# Shaping an antibody against endoribonuclease YoeB

The surface covered by this antibody Fv on endoribonuclease YoeB from Faecalicoccus spanned helices, strands and acidic loops, with charges of both signs surrounding a hydrophobic patch.

Target sequence: MTRDLIKNAENEDFKDMRRYESDTEFVYEIYFSKTALEGLKQLEKLNLINQARDLLELIQKDPFAQPPQYNKLVGNLDGFYSHRINIHHRLIYKVYEEEKKIKVLQL

Starting Fv: VH: EVQLVQSGAEVKKPGASVKVSCKASGYTFTSYFTHWVRQAPGQGLEWIGGIYLSFRIKVYRRKFQGRVTMTADTSTSTVYMELSSLRSEDTAVYYCARANDNDAFDVWGQGTLVTVSS VL: DVQVTQSPSSLSASVGDRVTITCRSSQSLLSSSGNNDLSWYLHKPGKAPQLLIYEASNRASGVPDRFSGSGSGTDFTLTISSLQPEDFATYYCMQDVKYPITFGQGTKVEIK

Predicted starting complex, target first:
């Protein structure tokens, strides 16, 4: 199910997705799938909103910045990246370098 | 009591802009999407876009992209929708609405009539 | 875009009548969470729309038992079991499975 959700989210067109509005300078525009938005609501209920926002601000400037460490995913999720929010939650994203855009696929 | 209260009616000429306010009370408005929906005379409901402040997310229906801007003032719990380059077909009642946890619009403002005429 | 189409566009009915309104979607409204992301609204001129049904079949708080929703996937129904004077209004279905959020064209229920 999680792999299917991420693949379905990857297939959403940027034109149909929701854009993150940063208060700071950024290099990449961040877009959220419907599935990712559902995850954000759950993170807010779990009081993890600040941790998620910190990661969004980080990857918006440099999706490959370390620390904290990102992970390049493999297998069915090859081409995707993740950052841990905590031991149970991850930010899963894909980088579109030519367009300077990031799809957030799951949280 | 959960409530959305909108600004008053506006009359505008073509080419002008209008900014409609939507003041939330009785809940933590940053934790819910606030959507904007309009109804032109004799027409159905049309979604314009939405804003979710906790994660700074904005979404605009494509036909309004470039003409609509949604902002908020957290100190007054108010969301704003500004529509620019107004045309006569933008004449409508504009509603703000809160999306609940199930994404249904469970609380609506009273509506703001915007009339665009030369 | 996901299109939702209501039927009929209008109807005339008497108090006490059973009223059925359908909403048909161009795509499945079943979300990844297993819920049908379809809601129903009542709208009277000069008033704000009112949520009746969410997730196809759940009555919103304060909505009378005479309102019920059913359906799954692409075909959905709002039923008013015994029409009351306050029910003469225009009814809209709305999908939120994908952006843009879209409404049906509306069904006007008028007094016969």
């Amino acid at each position: 199910m999680t792999r299917d959700l991420i693949k379905n989210a990857e297939n959403e067109d940027f034109k149909d997705m929701r854009r993150y509005e940063s208060d700071t300078e950024f290099v990449y525009e961040i877009y959220f799938s419907k599935t990712a938005l559902e995850g954000l609501k759950q993170l807010e209920k779990l009081n993890l909103i600040n941790q998620a926002r910190d990661l969004l601000e980080l990857i918006q400037k440099d999706p490959f910045a370390q620390p904290p460490q990102y992970n390049k995913l493999v297998g069915n999720l090859d081409g995707f990246y993740s950052h841990r929010i905590n031991i149970h939650h991850r930010l899963i994203y894909k980088v579109y370098e030519e367009e300077k855009k990031i799809k957030v696929l799951q949280l | 009591e959960v409530q959305l209260v909108q600004s008053g009616a506006e009359v505008k000429k073509p080419g002008a802009s209008v900014k409609v306010s939507c003041k939330a009370s009785g809940y933590t408005f940053t934790s819910y999407f606030t959507h904007w929906v309009r109804q032109a005379p004799g027409q159905g409901l049309e979604w314009i876009g939405g804003i979710y402040l906790s994660f700074r997310i904005k979404v605009y229906r494509r036909k309004f992209q470039g003409r609509v801007t949604m902002t908020a003032d957290t100190s007054t719990s108010t969301v704003y929708m500004e529509l620019s380059s107004l045309r006569s077909e933008d004449t409508a009642v504009y509603y703000c609405a809160r999306a609940n946890d199930n994404d249904a619009f469970d609380v609506w403002g009273q509506g703001t009539l915007v009339t665009v005429s030369s | 875009d996901v299109q939702v189409t209501q039927s009929p566009s209008s109807l005339s009915a008497s108090v006490g009548d059973r009223v059925t309104i359908t909403c048909r979607s161009s795509q499945s409204l079943l979300s990844s969470s297993g819920n049908n992301d379809l809601s129903w609204y009542l709208h009277k001129p000069g008033k704000a729309p009112q949520l009746l049904i969410y997730e196809a079949s759940n009555r919103a708080s304060g909505v009378p038992d005479r309102f019920s929703g059913s359906g799954s996937g692409t075909d959905f129904t709002l039923t008013i079991s015994s029409l009351q004077p306050e029910d003469f209004a225009t009814y809209y279905c709305m999908q939120d499975v994908k952006y843009p959020i879209t409404f049906g064209q509306g069904t006007k229920v008028e007094i016969k």

All structures were generated by a model, and the effects on binding were predicted from them, not measured. Binder residues are marked HC (heavy chain) or LC (light chain), and unmarked residues belong to the target. Numbering is sequential along each chain, not an antibody scheme. Each round modified the current lead, initially the starting Fv.

## CDR-L1 and CDR-H1

Round 1 tried LC S32V, and predicted binding was essentially unchanged. Serine and valine both rested against helical L5, so the extra hydrophobicity apparently added little. Serine stayed.

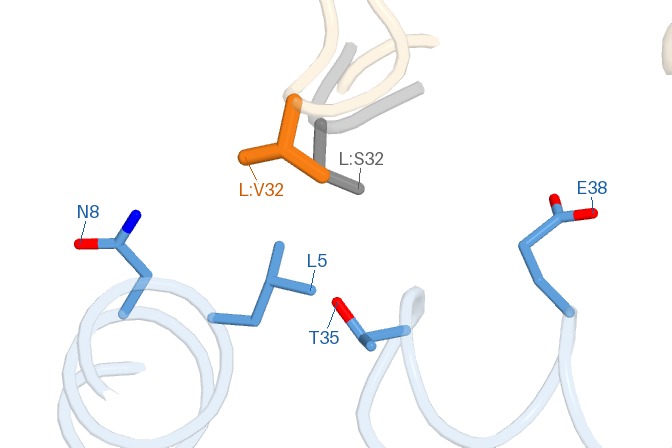
LC S32V near target L5, N8, T35 and E38, with the old side chain gray, the new one orange and target residues blue. Here and below, any dashes link polar atoms that lie close in one sampled model; some don't hold up in repeat predictions, and the text doesn't count them.

Round 2 combined HC S31N/F33R with LC S33K and was strongly disfavored by the calculation. HC S31 had hydrogen-bonded to E44, LC S33 had grazed E38, and HC F33 had lacked a consistent partner. The variant could not be placed reliably, leaving the cause unclear, and was dropped.

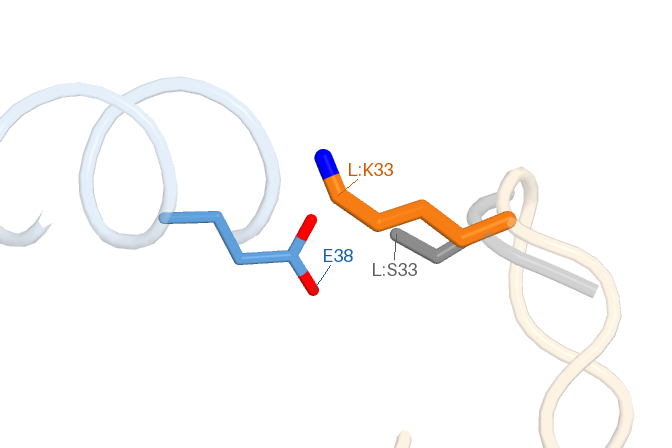
LC S33K near target E38, overlaid on the earlier design's pose.

## CDR-H2 and CDR-L3

Round 3 introduced HC F55Y/I57L with LC Y99T, and predicted affinity rose. HC Y55 kept the phenylalanine's contacts with L40, I49 and R53, lost A52, and hydrogen-bonded to the L40 backbone. HC L57 still touched R18 and F32 but exchanged L37 for Y20. LC T99 replaced aromatic packing against R18 and L37 with a hydrogen bond to R18 and contact with D16.

Elsewhere, HC Y52 reached L37, HC R62 paired with D13, and HC Q65 bonded to the K15 backbone. The added polar pairing may have helped, though no swap could be credited alone. This variant became the current lead.

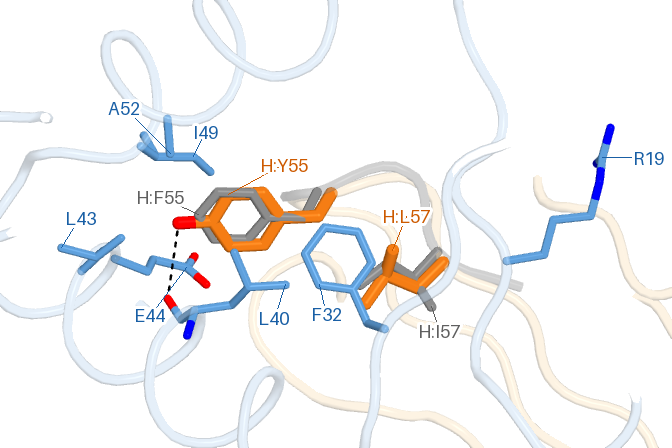
HC F55Y/I57L among target R19, F32, L40, E44 and I49.

In round 4, HC R56G made the modelled interaction much weaker. The arginine had lain along an acidic loop, forming a salt bridge with D23 and a backbone hydrogen bond with E21. No dependable pose emerged for glycine, which removed the charge and may have loosened CDR-H2. Arginine was retained.

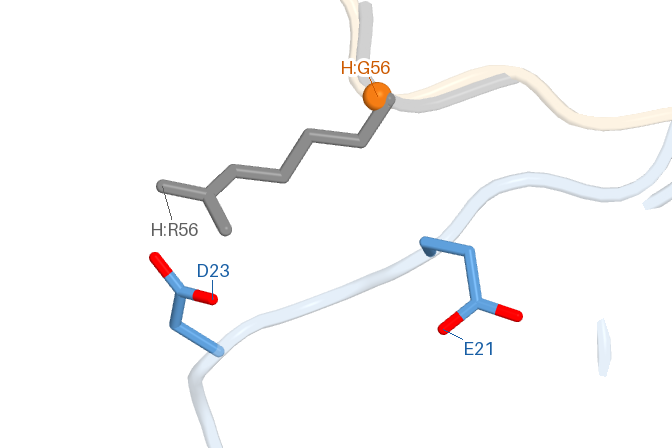
HC R56G beside target E21 and D23.

Round 5 paired HC S54G/Y55F with LC T99E, and predicted affinity held about level. HC G54 kept the backbone bond to R53 but lost serine's bond to E44. HC F55 gave up the L40 hydrogen bond while packing more widely, reaching Y20, F32, A52 and L56, and LC E99 formed a salt bridge with R18. Gains and losses may have cancelled, and the current lead stood.

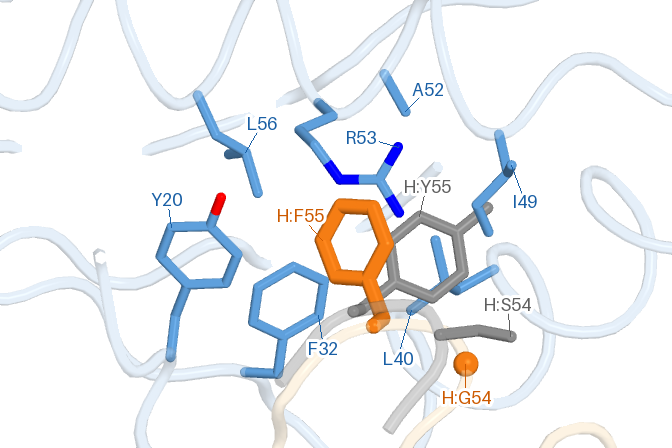
HC S54G/Y55F among target Y20, F32, L40, I49 and R53.

Round 6, LC T99S, also made little difference to predicted binding. Serine lost the hydrogen bond to R18 but made one to the D16 backbone, suggesting that either small hydroxyl residue suited this polar spot. Threonine stayed.

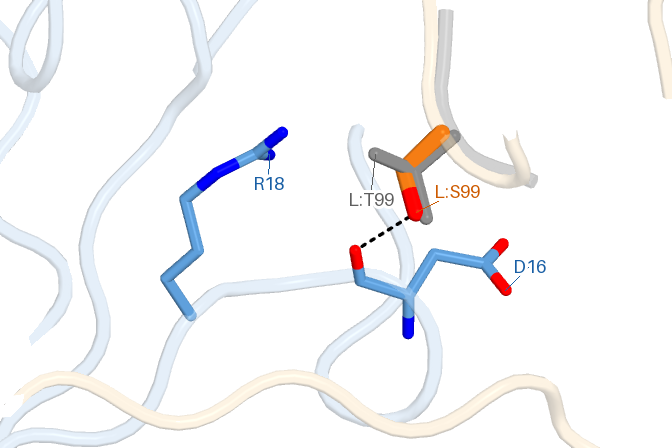
LC T99S beside target D16 and R18.

With HC S31V/R56F and LC T99W in round 7, predicted affinity fell sharply. The swaps removed the groups that had bonded to E44, D23 and R18, respectively. Any of these losses could have mattered, but the discarded variant gave no trustworthy structure to inspect.

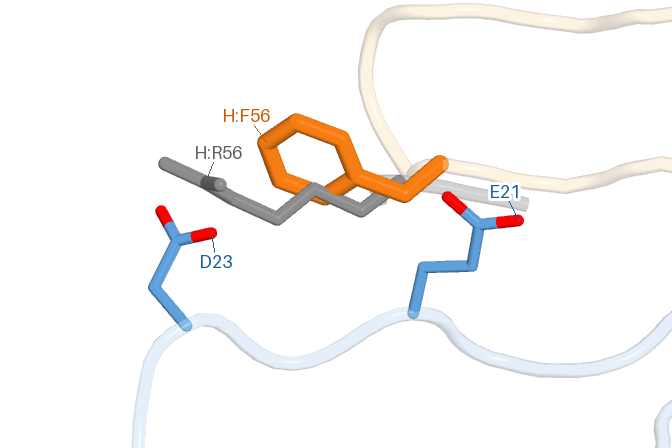
HC R56F beside target E21 and D23.

Round 8 tested HC Y55H/L57I/K58R, which was far less likely to bind, by the model. In the current lead, HC Y55 and HC L57 covered the hydrophobic patch, while HC K58 paired its backbone with strand residue R19 and its charge with E21. Although the swaps looked fairly conservative, together they left the pose uncertain, and none was kept.

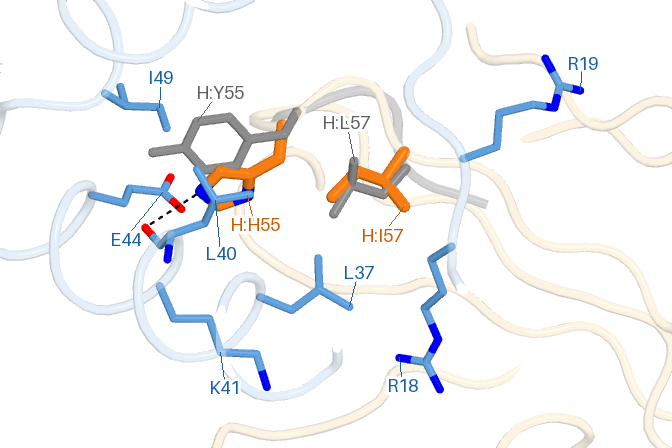
HC Y55H/L57I among target R18, L37, L40, E44 and I49.

## Charged contacts around CDR-H3, CDR-H2 and CDR-L3

Round 9 made the CDR-H3 swap HC D103Q, and predicted binding was much weaker. Aspartate had formed salt bridges with helical K34 and K41, despite lying near E38, whereas glutamine only brushed the lysines. HC F33 and HC Y52 also lost L37, and HC R62 lost D13. New contacts, including CDR-L1 hydrogen bonds to T35 and E38, did not compensate. The negative charge appeared important, and aspartate stayed.

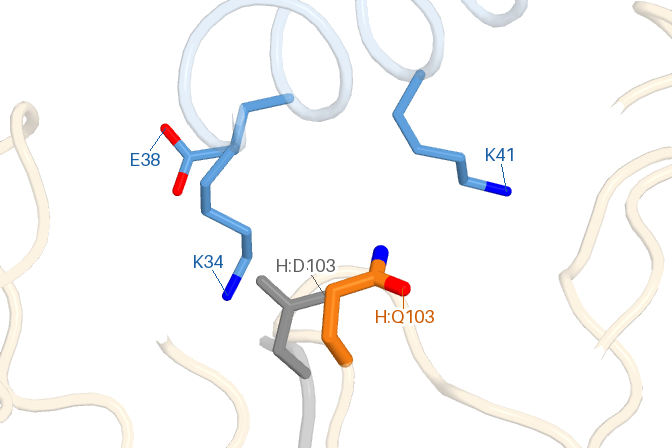
HC D103Q beside target K34, E38 and K41.

In round 10, HC Y52E/R56P with LC T99S was heavily disfavored by the calculation and set aside. Its placement was unresolved, but glutamate plausibly repelled E44, the tyrosine's hydrogen-bond partner, and proline could not replace the salt bridge to D23. LC T99S had been neutral alone, pointing toward the HC swaps.

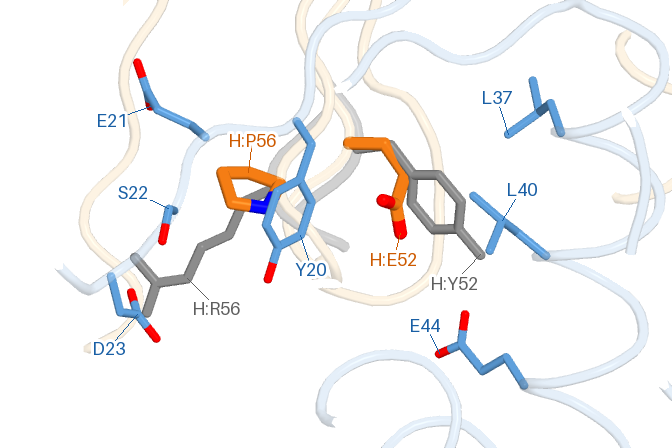
HC Y52E/R56P overlaid on the earlier design's pose, near target E21, D23, L37 and E44.

Round 11 tried LC T99K, and predicted affinity dropped steeply. Threonine had touched D16 and bonded to R18. No reliable complex was obtained, but a long, positive side chain may have crowded or repelled R18, consistent with the earlier tolerance of serine and glutamate. The swap was rejected.

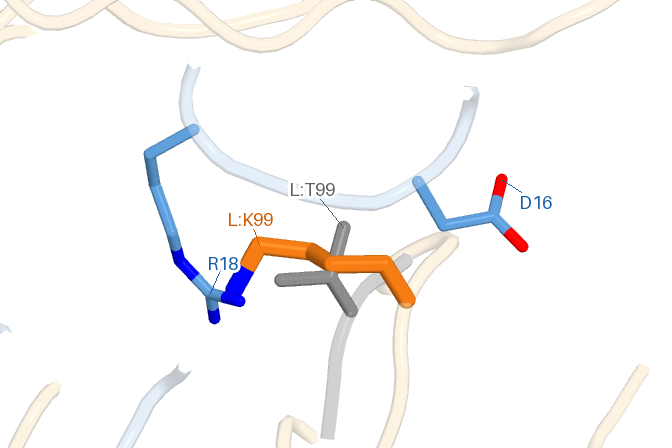
LC T99K beside target D16 and R18.

Round 12 joined HC Y52K/K58H to LC D96Y, and the modelled interaction became far weaker. The swaps removed the ring lying against L37 and K41, along with the charges that had paired HC K58 with E21 and LC D96 with K34. Their effects could not be separated, nor the variant confidently positioned, and it was dropped.

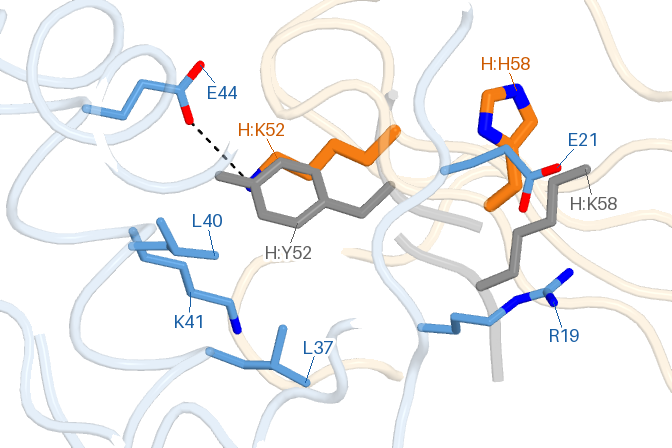
HC Y52K/K58H among target R19, E21, L37, K41 and E44.

For HC S54R/Y55M with LC T99W, in round 13, predicted binding was again much weaker. The replaced residues had hydrogen-bonded to E44, the L40 backbone and R18. Lost hydroxyls or added bulk might explain the result, but the new contacts were undetermined. The current lead remained.

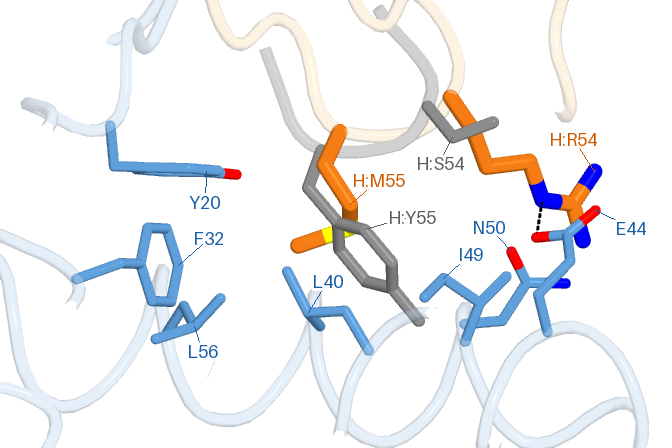
HC S54R/Y55M among target Y20, F32, L40, E44 and I49.

Round 14 combined HC R56D/D103Y with LC D37F, leaving the Fv much less likely to bind, by the model. An acid replaced the arginine facing D23, and the charge serving K34 and K41 disappeared, while LC D37 had only skimmed K34. Although no firm pose emerged, poor charge matching would agree with rounds 4 and 9. Nothing was carried forward.

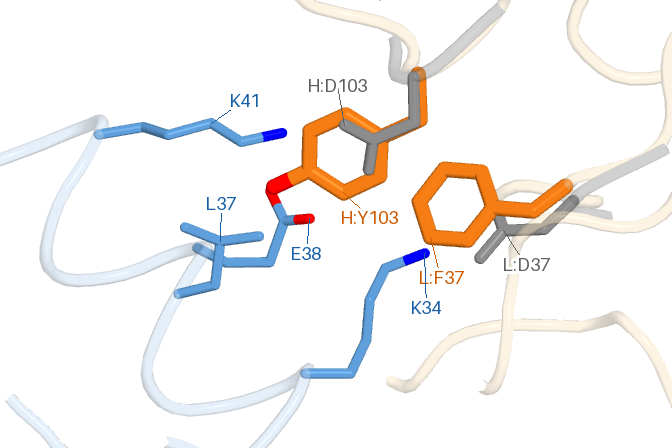
HC D103Y and LC D37F overlaid on the earlier design's pose, near target K34, L37, E38 and K41.

## The helical face around E44

Round 15 introduced HC Y52R/L53N/D103N, and predicted affinity fell markedly. HC Y52 had contacted L37, K41 and E44, whereas HC L53 had no stable partner. The variant's geometry was uncertain, but neutralizing HC D103 could have broken its lysine pairing, as in round 9. The variant was discarded.

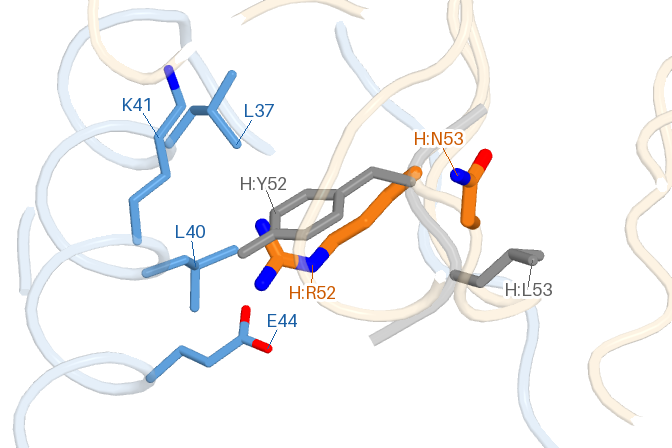
HC Y52R/L53N overlaid on the earlier design's pose, near target L37, L40, K41 and E44.

Round 16 tested HC Y52R alone, and the modelled interaction got stronger. Arginine traded the tyrosine's packing and hydrogen bond for a salt bridge with E44. HC Y55 took over the contacts with L37 and K41 and switched its hydrogen bond from the L40 backbone to E44, while HC S31 and HC S54 lost theirs to E44. Charge pairing and repacking apparently outweighed the losses, which also implicated the other swaps in round 15. This became the current lead.

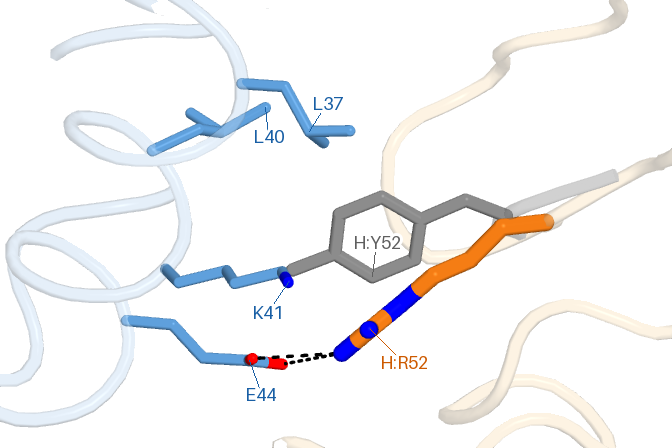
HC Y52R beside target L37, L40, K41 and E44.

In round 17, HC R52Y/S54R/R56G made predicted binding far weaker. HC Y52 again touched L37 and bonded to E44, and HC R54 supplied a salt bridge to E44 but sat near positive R53. HC G56 preserved the backbone bond to E21 while losing arginine's contacts with Y20 and its salt bridges to D23 and E57. Together with round 4, this suggested that backbone pairing alone was insufficient there. The current lead was kept.

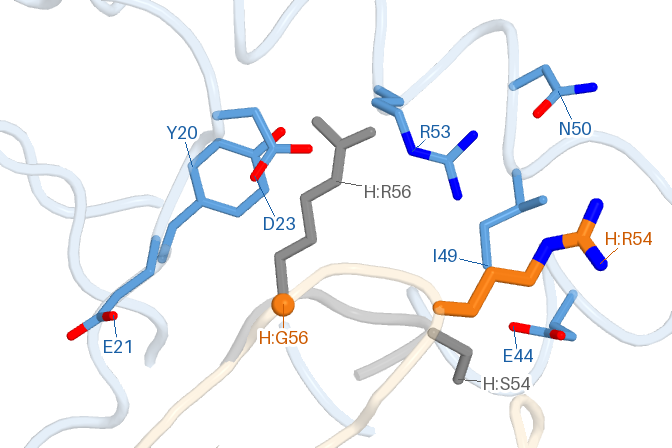
HC S54R/R56G among target Y20, E21, D23, E44 and R53.

Round 18 combined HC S54N with LC N35K/V97N, and predicted affinity rose. HC N54 kept the backbone bond to R53 and restored a hydrogen bond to E44, perhaps because asparagine reaches farther than serine. As before the swaps, LC position 35 had no lasting target contact and LC position 97 only grazed K34. HC D103 lost its salt bridge to K34. The E44 bond was a plausible contributor, but no swap was isolated, and all were carried forward.

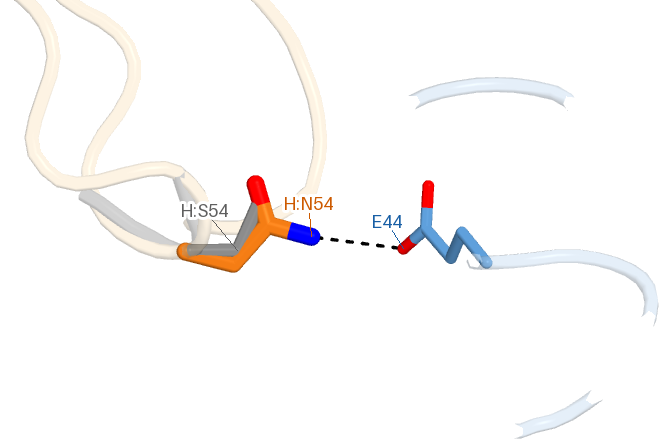
HC N54 replacing serine (HC S54N) beside target E44.

## The whole interface

The round 18 design was the best overall, with much stronger predicted binding than the start and a confidently modelled interface. It carried HC Y52R/S54N/F55Y/I57L and LC N35K/V97N/Y99T.

Final Fv: VH: EVQLVQSGAEVKKPGASVKVSCKASGYTFTSYFTHWVRQAPGQGLEWIGGIRLNYRLKVYRRKFQGRVTMTADTSTSTVYMELSSLRSEDTAVYYCARANDNDAFDVWGQGTLVTVSS VL: DVQVTQSPSSLSASVGDRVTITCRSSQSLLSSSGKNDLSWYLHKPGKAPQLLIYEASNRASGVPDRFSGSGSGTDFTLTISSLQPEDFATYYCMQDNKTPITFGQGTKVEIK

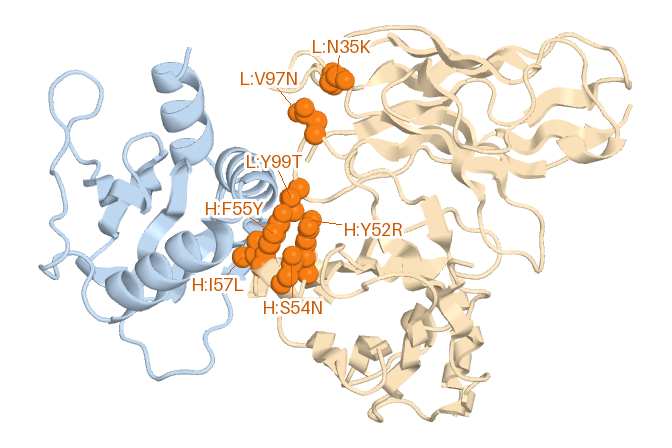
The final complex, with the target pale blue, the binder pale orange and side chains that differ from the start as orange spheres.

The predictions favored an interface centered on CDR-H2. HC R52, HC N54 and HC Y55 surrounded E44 with positive charge and hydrogen-bond donors. An aromatic ring at HC position 55 and an aliphatic chain at HC position 57 covered the hydrophobic patch, while basic HC R56 and HC K58 combined backbone pairing with salt bridges to E57 and E21.

Around that center, the calculation favored acidic HC D103 facing K41 and accepted a small hydroxyl residue at LC position 99, beside D16 and R18. The best design also paired LC D37 and LC D96 with K34, and framework HC R62 with D13 and D16. The clearest changes to avoid, by the model, were stripping the HC R56 side chain, neutralizing HC D103 and placing lysine at LC position 99.